# Mutating a minibinder against a HAD family phosphatase

The binder covers a patch of loop, strand and helix near the C-terminal end of a HAD family phosphatase from Spirochaetota, where hydrophobic side chains lie among lysines and arginines. All structures and mutation effects here come from computed predictions, not measurements.

Target sequence: MLKAVIFDFDGTLADTEPLHFKAWSRAMSAYGLIITRRFYMQKYVGIPDEEIADQLIRNNSLPIKIHKALQNKKKQYDLLLKSRPAVFFSYAEQTIENLFSRGIRLAIATAGMSQEVTILLRQNRLYKYFISIVGRDQVTKNKPHPECYRKAISALGFKPGECMAVEDSFNGIQAAKAAGLFCIAVKKRICISDTLQAADKIVFSLQSVDRYFKKIITGNNSAGC

Starting binder: SLKEEERIIVVKQIAIFKEIKKLEKIGDESNYKRIDELSDEYSKLDKKLFKVWEKMAKEEKKQ

Co-folded model of the target and the binder:
Amino acid sequence: MLKAVIFDFDGTLADTEPLHFKAWSRAMSAYGLIITRRFYMQKYVGIPDEEIADQLIRNNSLPIKIHKALQNKKKQYDLLLKSRPAVFFSYAEQTIENLFSRGIRLAIATAGMSQEVTILLRQNRLYKYFISIVGRDQVTKNKPHPECYRKAISALGFKPGECMAVEDSFNGIQAAKAAGLFCIAVKKRICISDTLQAADKIVFSLQSVDRYFKKIITGNNSAGC
Amino acid sequence: SLKEEERIIVVKQIAIFKEIKKLEKIGDESNYKRIDELSDEYSKLDKKLFKVWEKMAKEEKKQ
């Protein structure tokens, strides 16, 4: 019986890669470095900020250390967050609200920083729906390691078999499956670089995620739970 | 060839993806069963694609 859902954030609930691209582009402009959106999306999507900083510095002989590049990027990202960017995917709020109204407990397991996710959730009046937000700042090992999902399950207080994950990425699916979760993959764009075959179900929008949850929750109630 | 198998699967997956997005944009409940059927077909192709990639990796090791 489904008790909880653990969402990935970036690429699943929110389209945040454009914000990260803008933050890096602005942070590097002071050094005369131009990063095209195409190059960023091709080379840096899914890469930790520390490695992005290292590559930018090494490949362009920048006169700064990694920690300074990271500080500059964080400063620009924080400024972008203050503008209240419209980042949530279509149907994200409705999916969250519908699960909550049906008594399902909610958490986030993200490769991003928990405080950055929290700011975006609060700006959109969605923070109240989540019992826990487990970010990169709370783990020692990133996806595909299951640590973030295991911590989210622990915070929810249910068994892995009573929880489901919603993910969009190969690494995220691997992390969720290694944590013992049934995993729904949401494929929003056609991309040939990875299969999502490890997911238990593939859907193509958050609307279809919501419809799937409605079906299994209603079906459970009809069968007497 | 394995490359041709890969291409055929990918072309089918792209076509299925586009049809699903078209039907979702319409938003009519009468299309939900069809979307579910196409999603299942996509998933089956994804598993076949993974097997093709495994075979390609094995052939590269034999060299």

The binder has two helices and 63 residues, so every higher residue number belongs to the target. Each mutant is made from and compared with the current lead, initially the starting binder.

## Y42E

Problem: What happens when glutamate replaces a tyrosine in helix 2?

Solution: Y42E is predicted to weaken binding greatly. Binder Y42 rests against target K187, I190 and F204, whereas the mutant cannot be placed reliably. Glutamate probably covers these nonpolar surfaces poorly, and its charge is costly to bury.

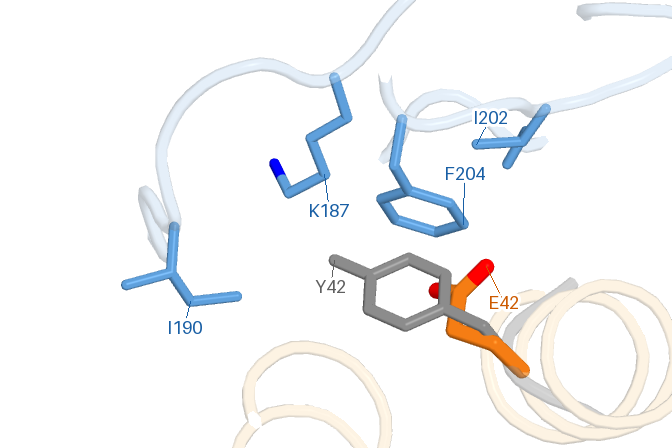
Y42E overlaid on the starting pose, with the old side chain gray, the new one orange and target K187, I190, I202 and F204 blue. Each close-up shows one of several predicted models, with close polar atoms joined by dashes; the text goes by what most predictions agree on, which may be fewer bonds.

## F17E+E24H+F50L+W53K

Problem: How does replacing three aromatics and a glutamate affect binding?

Solution: F17E+E24H+F50L+W53K brings a predicted loss. Binder E17 forms a salt bridge with target K187 but lacks the ring's contacts with K188 and R189. H24 gives up hydrogen bonds to target S205 and S208, while L50 and K53 shift onto L196. The new charge pair apparently cannot offset the combined changes.

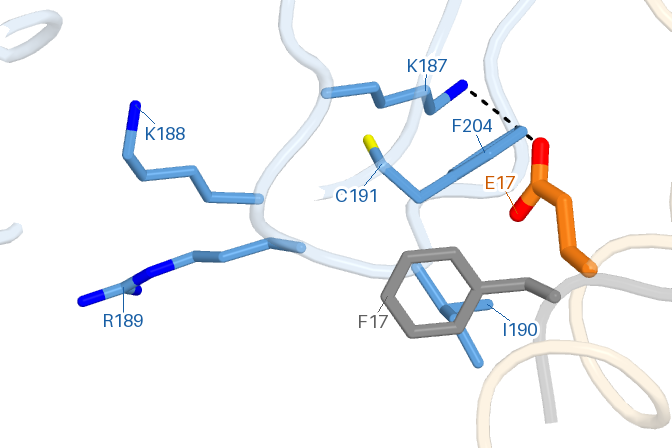
F17E beside target K187 through C191 and F204.

## F17M+I20D+D36K+D40E

Problem: What follows from changing two residues on each helix?

Solution: F17M+I20D+D36K+D40E is predicted to diminish binding sharply, and no dependable pose emerges. In the current lead, F17 and I20 touch target F204, D36 pairs with R211, and D40 grazes K201. An acid beside F204 or a lysine facing R211 could be unfavorable, though neither is tested alone.

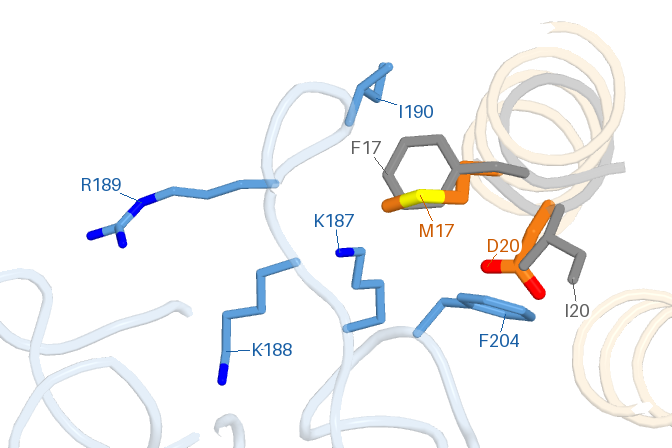
F17M+I20D with target K187 through I190 and F204.

## E24L+I35V+D46P+L49Y

Problem: What if two acids become nonpolar while two aliphatic residues also change?

Solution: E24L+I35V+D46P+L49Y gives a large predicted loss, with the binder's placement uncertain. Binder E24 originally hydrogen-bonds to target S205 and S208, and D46 to the backbone of L196 and Q197. L49 meets target T195, while I35 is peripheral. Leucine and proline cannot supply those bonds, and proline may also distort helix 2.

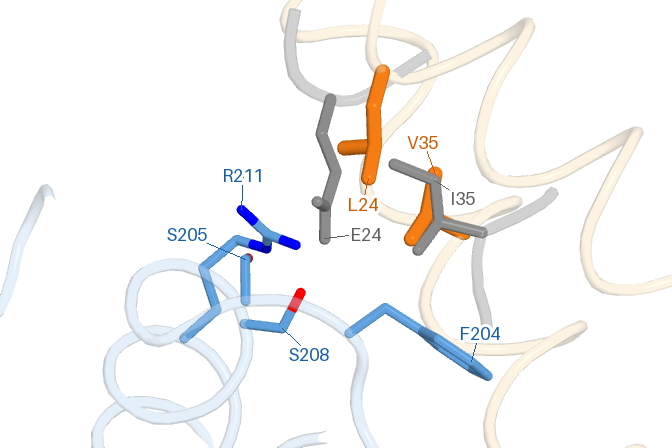
E24L+I35V near target F204, S205, S208 and R211.

## K21Q+Y42F+D46T+F50Y

Problem: How do two aromatic swaps combine with the removal of two charges?

Solution: K21Q+Y42F+D46T+F50Y is predicted to weaken binding. Binder Q21 and T46 lose hydrogen bonds to the target backbone at F204, L196 and Q197. F42 keeps target F204 but trades K187 and I190 for I202, and Y50 stays on Q197. The missing backbone bonds may outweigh new polar contacts elsewhere.

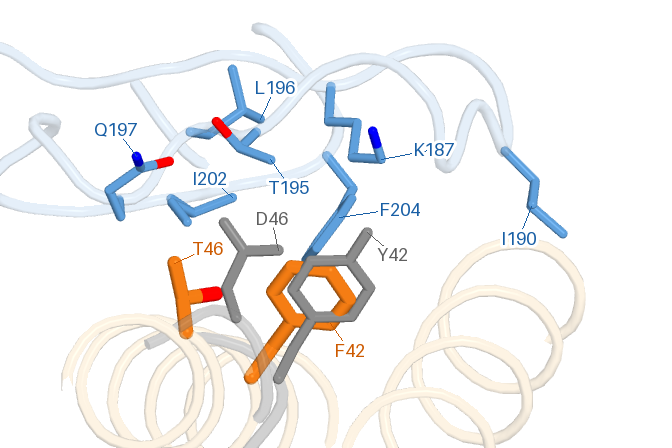
Y42F+D46T among target K187, I190, T195 through Q197, I202 and F204.

## Y42D

Problem: How does aspartate fare at position 42?

Solution: A large predicted loss follows Y42D. Binder D42 forms a salt bridge with target K187 and still touches F204, but no longer reaches I190. Both acids fare badly here, suggesting that the ring's broad coverage matters more than pairing with the nearby lysine.

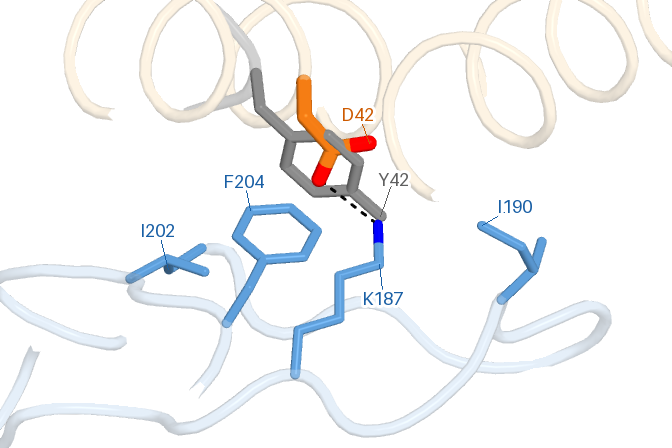
Y42D facing target K187, I190, I202 and F204.

## F17D+Y42V+S43L+F50W

Problem: What if positions 17 and 42 shrink while 43 and 50 grow?

Solution: F17D+Y42V+S43L+F50W is predicted to diminish binding severely. No trustworthy arrangement is found, so the new contacts are unknown. Binder F17 and Y42 both cover target I190 and F204, and removing both rings plausibly dismantles the hydrophobic center. The bulkier residues near target I202 and Q197 may also contribute.

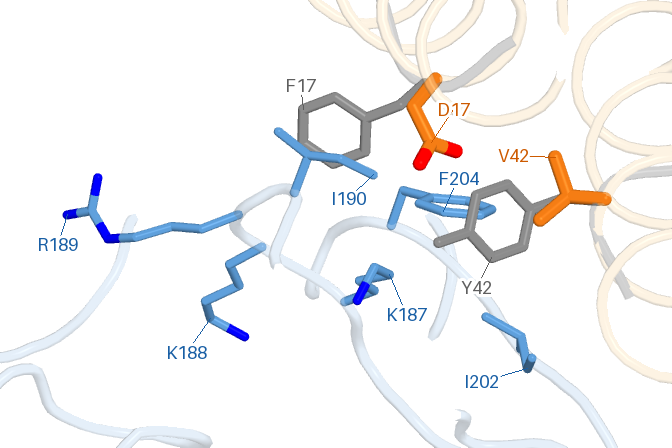
F17D+Y42V overlaid on the starting pose, near target K187 through I190, I202 and F204.

## F50Y

Problem: What does a hydroxyl on ring 50 do?

Solution: F50Y leaves predicted binding about the same and is not kept. Either ring lies against target Q197, so the hydroxyl seems to add little.

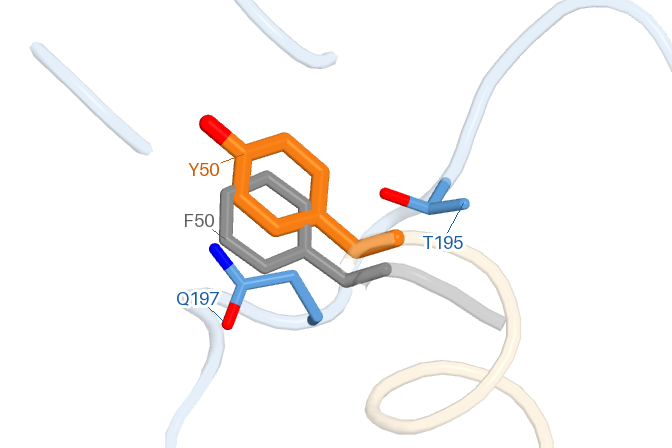
F50Y next to target T195 and Q197.

## F17A+S39A+K47L+F50P

Problem: What comes of introducing two alanines, a leucine and a proline?

Solution: The result of F17A+S39A+K47L+F50P is a predicted loss. Binder A17 retains target I190 and F204 but loses K188 and R189. A39 leaves target F204, L47 only brushes A199, and P50 lets go of Q197. Reduced packing is a likely cause, perhaps compounded by proline in the helix.

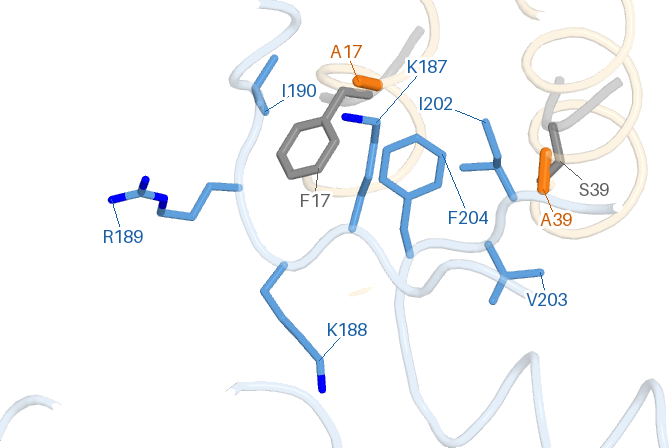
F17A+S39A with target K187 through I190 and I202 through F204.

## E24Y

Problem: How does tyrosine compare with glutamate at position 24 of helix 1?

Solution: E24Y is predicted to weaken binding markedly. Binder E24 hydrogen-bonds to target S205 and S208, while Y24 keeps the S208 bond and leans on F204 and S205. A carboxylate may suit S205 better, but the contacts do not fully explain so large an effect.

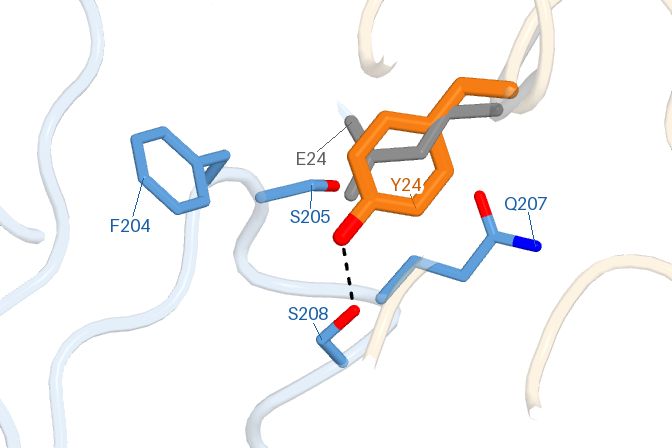
E24Y beside target F204, S205, Q207 and S208.

## I20V

Problem: Does one carbon fewer matter at position 20 of helix 1?

Solution: Predicted binding is essentially unchanged by I20V, and the current lead stays. Valine reaches target F204 as isoleucine does, apparently preserving enough hydrophobic contact.

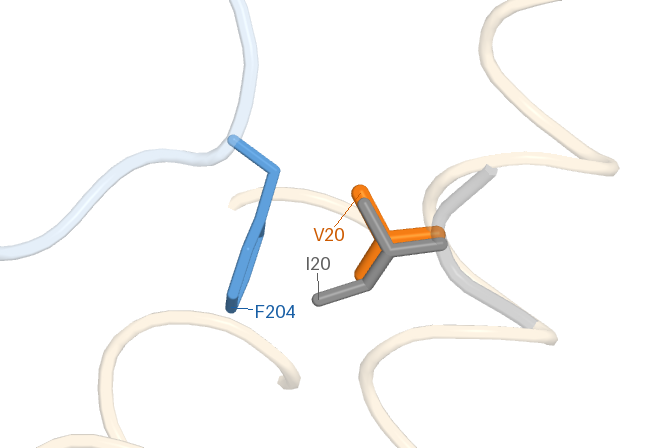
I20V next to target F204.

## D28F

Problem: What happens when phenylalanine replaces an aspartate early in helix 2?

Solution: D28F is predicted to boost binding, and this mutant becomes the current lead. Binder D28 has no lasting target contact, whereas F28 lies against Q207, S208 and R211. Meanwhile, D36 switches from target R211 to K201, D40 also pairs with K201, and E24 loses its S208 bond. The ring probably helps by covering more of the target helix, since even polar side chains offer surfaces for packing.

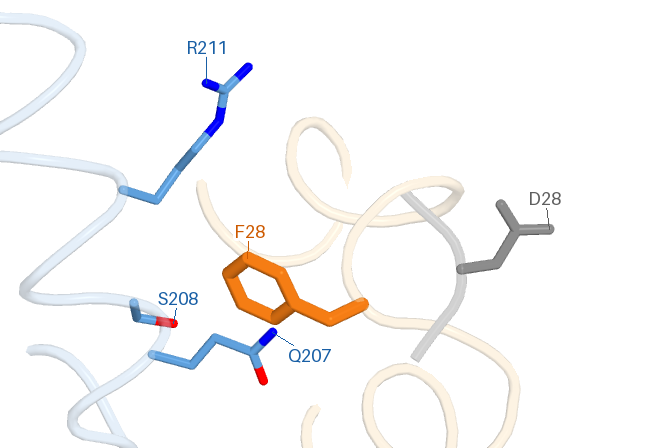
D28F, with the old binder overlaid on the new pose, near target Q207, S208 and R211.

## E29D+S43G+F50Y+W53R

Problem: With F28 present, how do four mutations along helix 2 play out?

Solution: E29D+S43G+F50Y+W53R yields a predicted gain, and all four are carried forward. Binder E29 only skims target Q207, but D29 forms a salt bridge with R211. R53 exchanges tryptophan's packing against target D194 and T195 for a hydrogen bond to the I192 backbone. G43 and Y50 keep their predecessors' contacts, and K47 settles against target Q197. The new polar links may explain the gain, but neither is isolated.

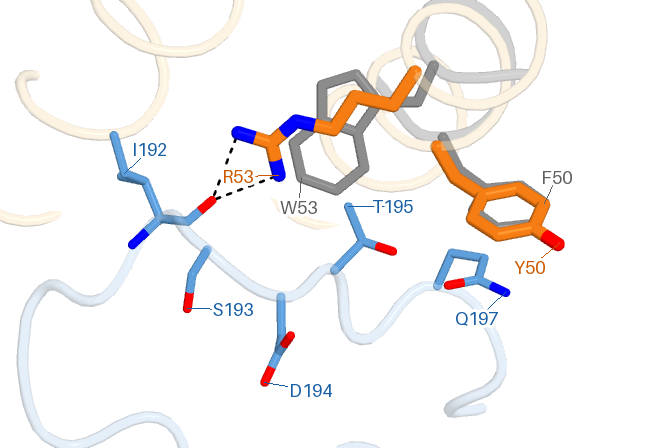
F50Y+W53R along target I192 through T195 and Q197.

## F28N+D29P+Y32F+Y50F

Problem: What if positions 28 and 29 change while two tyrosines become phenylalanines?

Solution: F28N+D29P+Y32F+Y50F is predicted to diminish binding greatly. Binder N28 and P29 disengage, removing the packing against target Q207, S208 and R211 and the D29 salt bridge. F32 still meets target R211, while F50 keeps Q197 but loses T195. Binder D36 returns from K201 to R211, apparently without compensating.

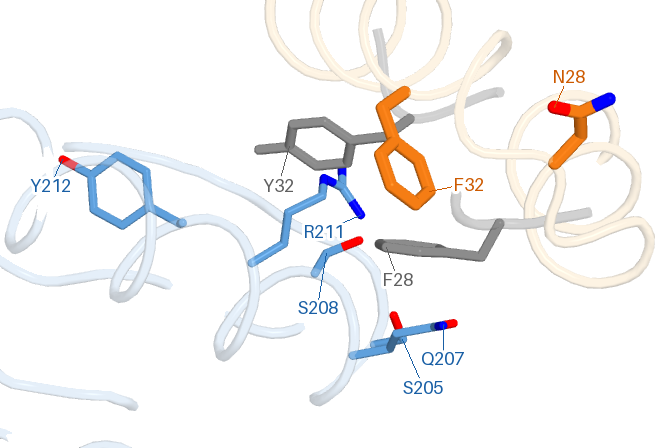
F28N+Y32F near target S205, Q207, S208, R211 and Y212.

## E60A

Problem: What does removing an acid late in helix 2 do?

Solution: E60A is predicted to be roughly neutral for binding and is not adopted. Neither side chain engages the target consistently, which probably explains the result.

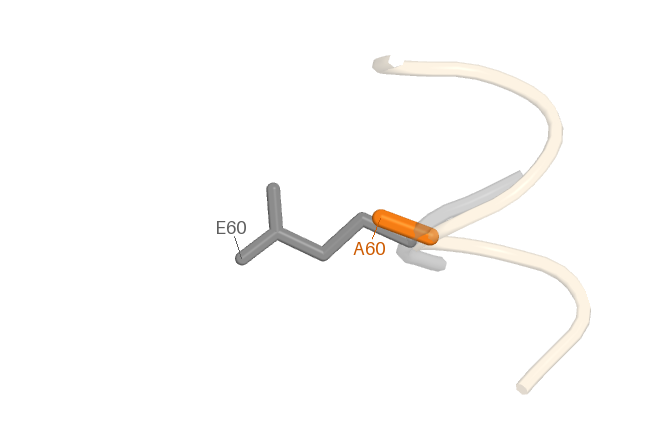
E60A, with no target residue close enough to draw.

## K61A

Problem: What about removing the neighboring positive charge?

Solution: K61A makes no appreciable difference to predicted binding, so the current lead stands. Lysine and alanine alike lack a stable target partner here.

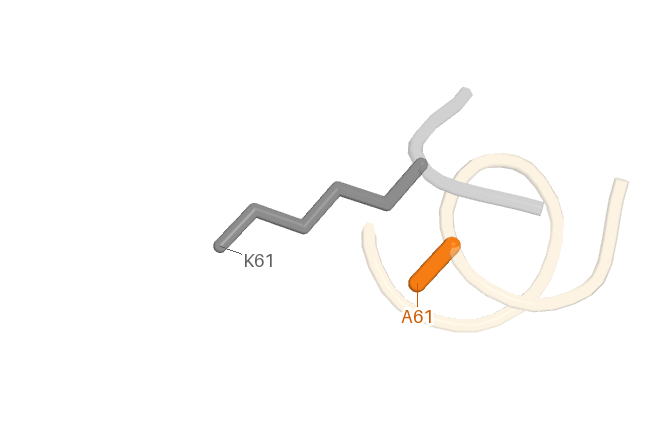
K61A, with no target residue in range.

## The best design

The best design by predicted binding carries D28F+E29D+S43G+F50Y+W53R, and its interface is modelled with confidence.

Final binder: SLKEEERIIVVKQIAIFKEIKKLEKIGFDSNYKRIDELSDEYGKLDKKLYKVREKMAKEEKKQ

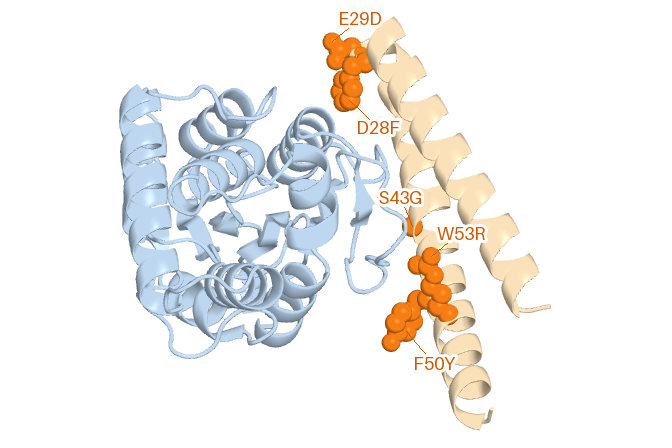
The final complex, with the target pale blue, the binder pale orange and the mutated side chains as orange spheres.

## What this target wants from a binder

The predictions favor a hydrophobic center over target I190 and F204, with aromatics at binder positions 17 and 42, supported by I14 and isoleucine or valine at 20. Around it, they favor hydrogen bonds from E24 to target S205, and from K21 and D46 to the target backbone. Single mutants support Y42 and E24, whereas the evidence for F17, K21 and D46 comes from combinations.

At the edges, the predictions favor phenylalanine at 28 against the target helix. An acid at 29 near target R211 and arginine at 53 near the I192 backbone are favored as part of a group, and acids at 36 and 40 complement target K201. Position 50 accepts phenylalanine or tyrosine, and 60 and 61 each tolerate alanine.

The predictions argue against acids at 42, tyrosine at 24, and combinations that strip away central rings or backbone hydrogen bonds. Every mutant with proline in helix 2 also shows a predicted loss, though always alongside other mutations.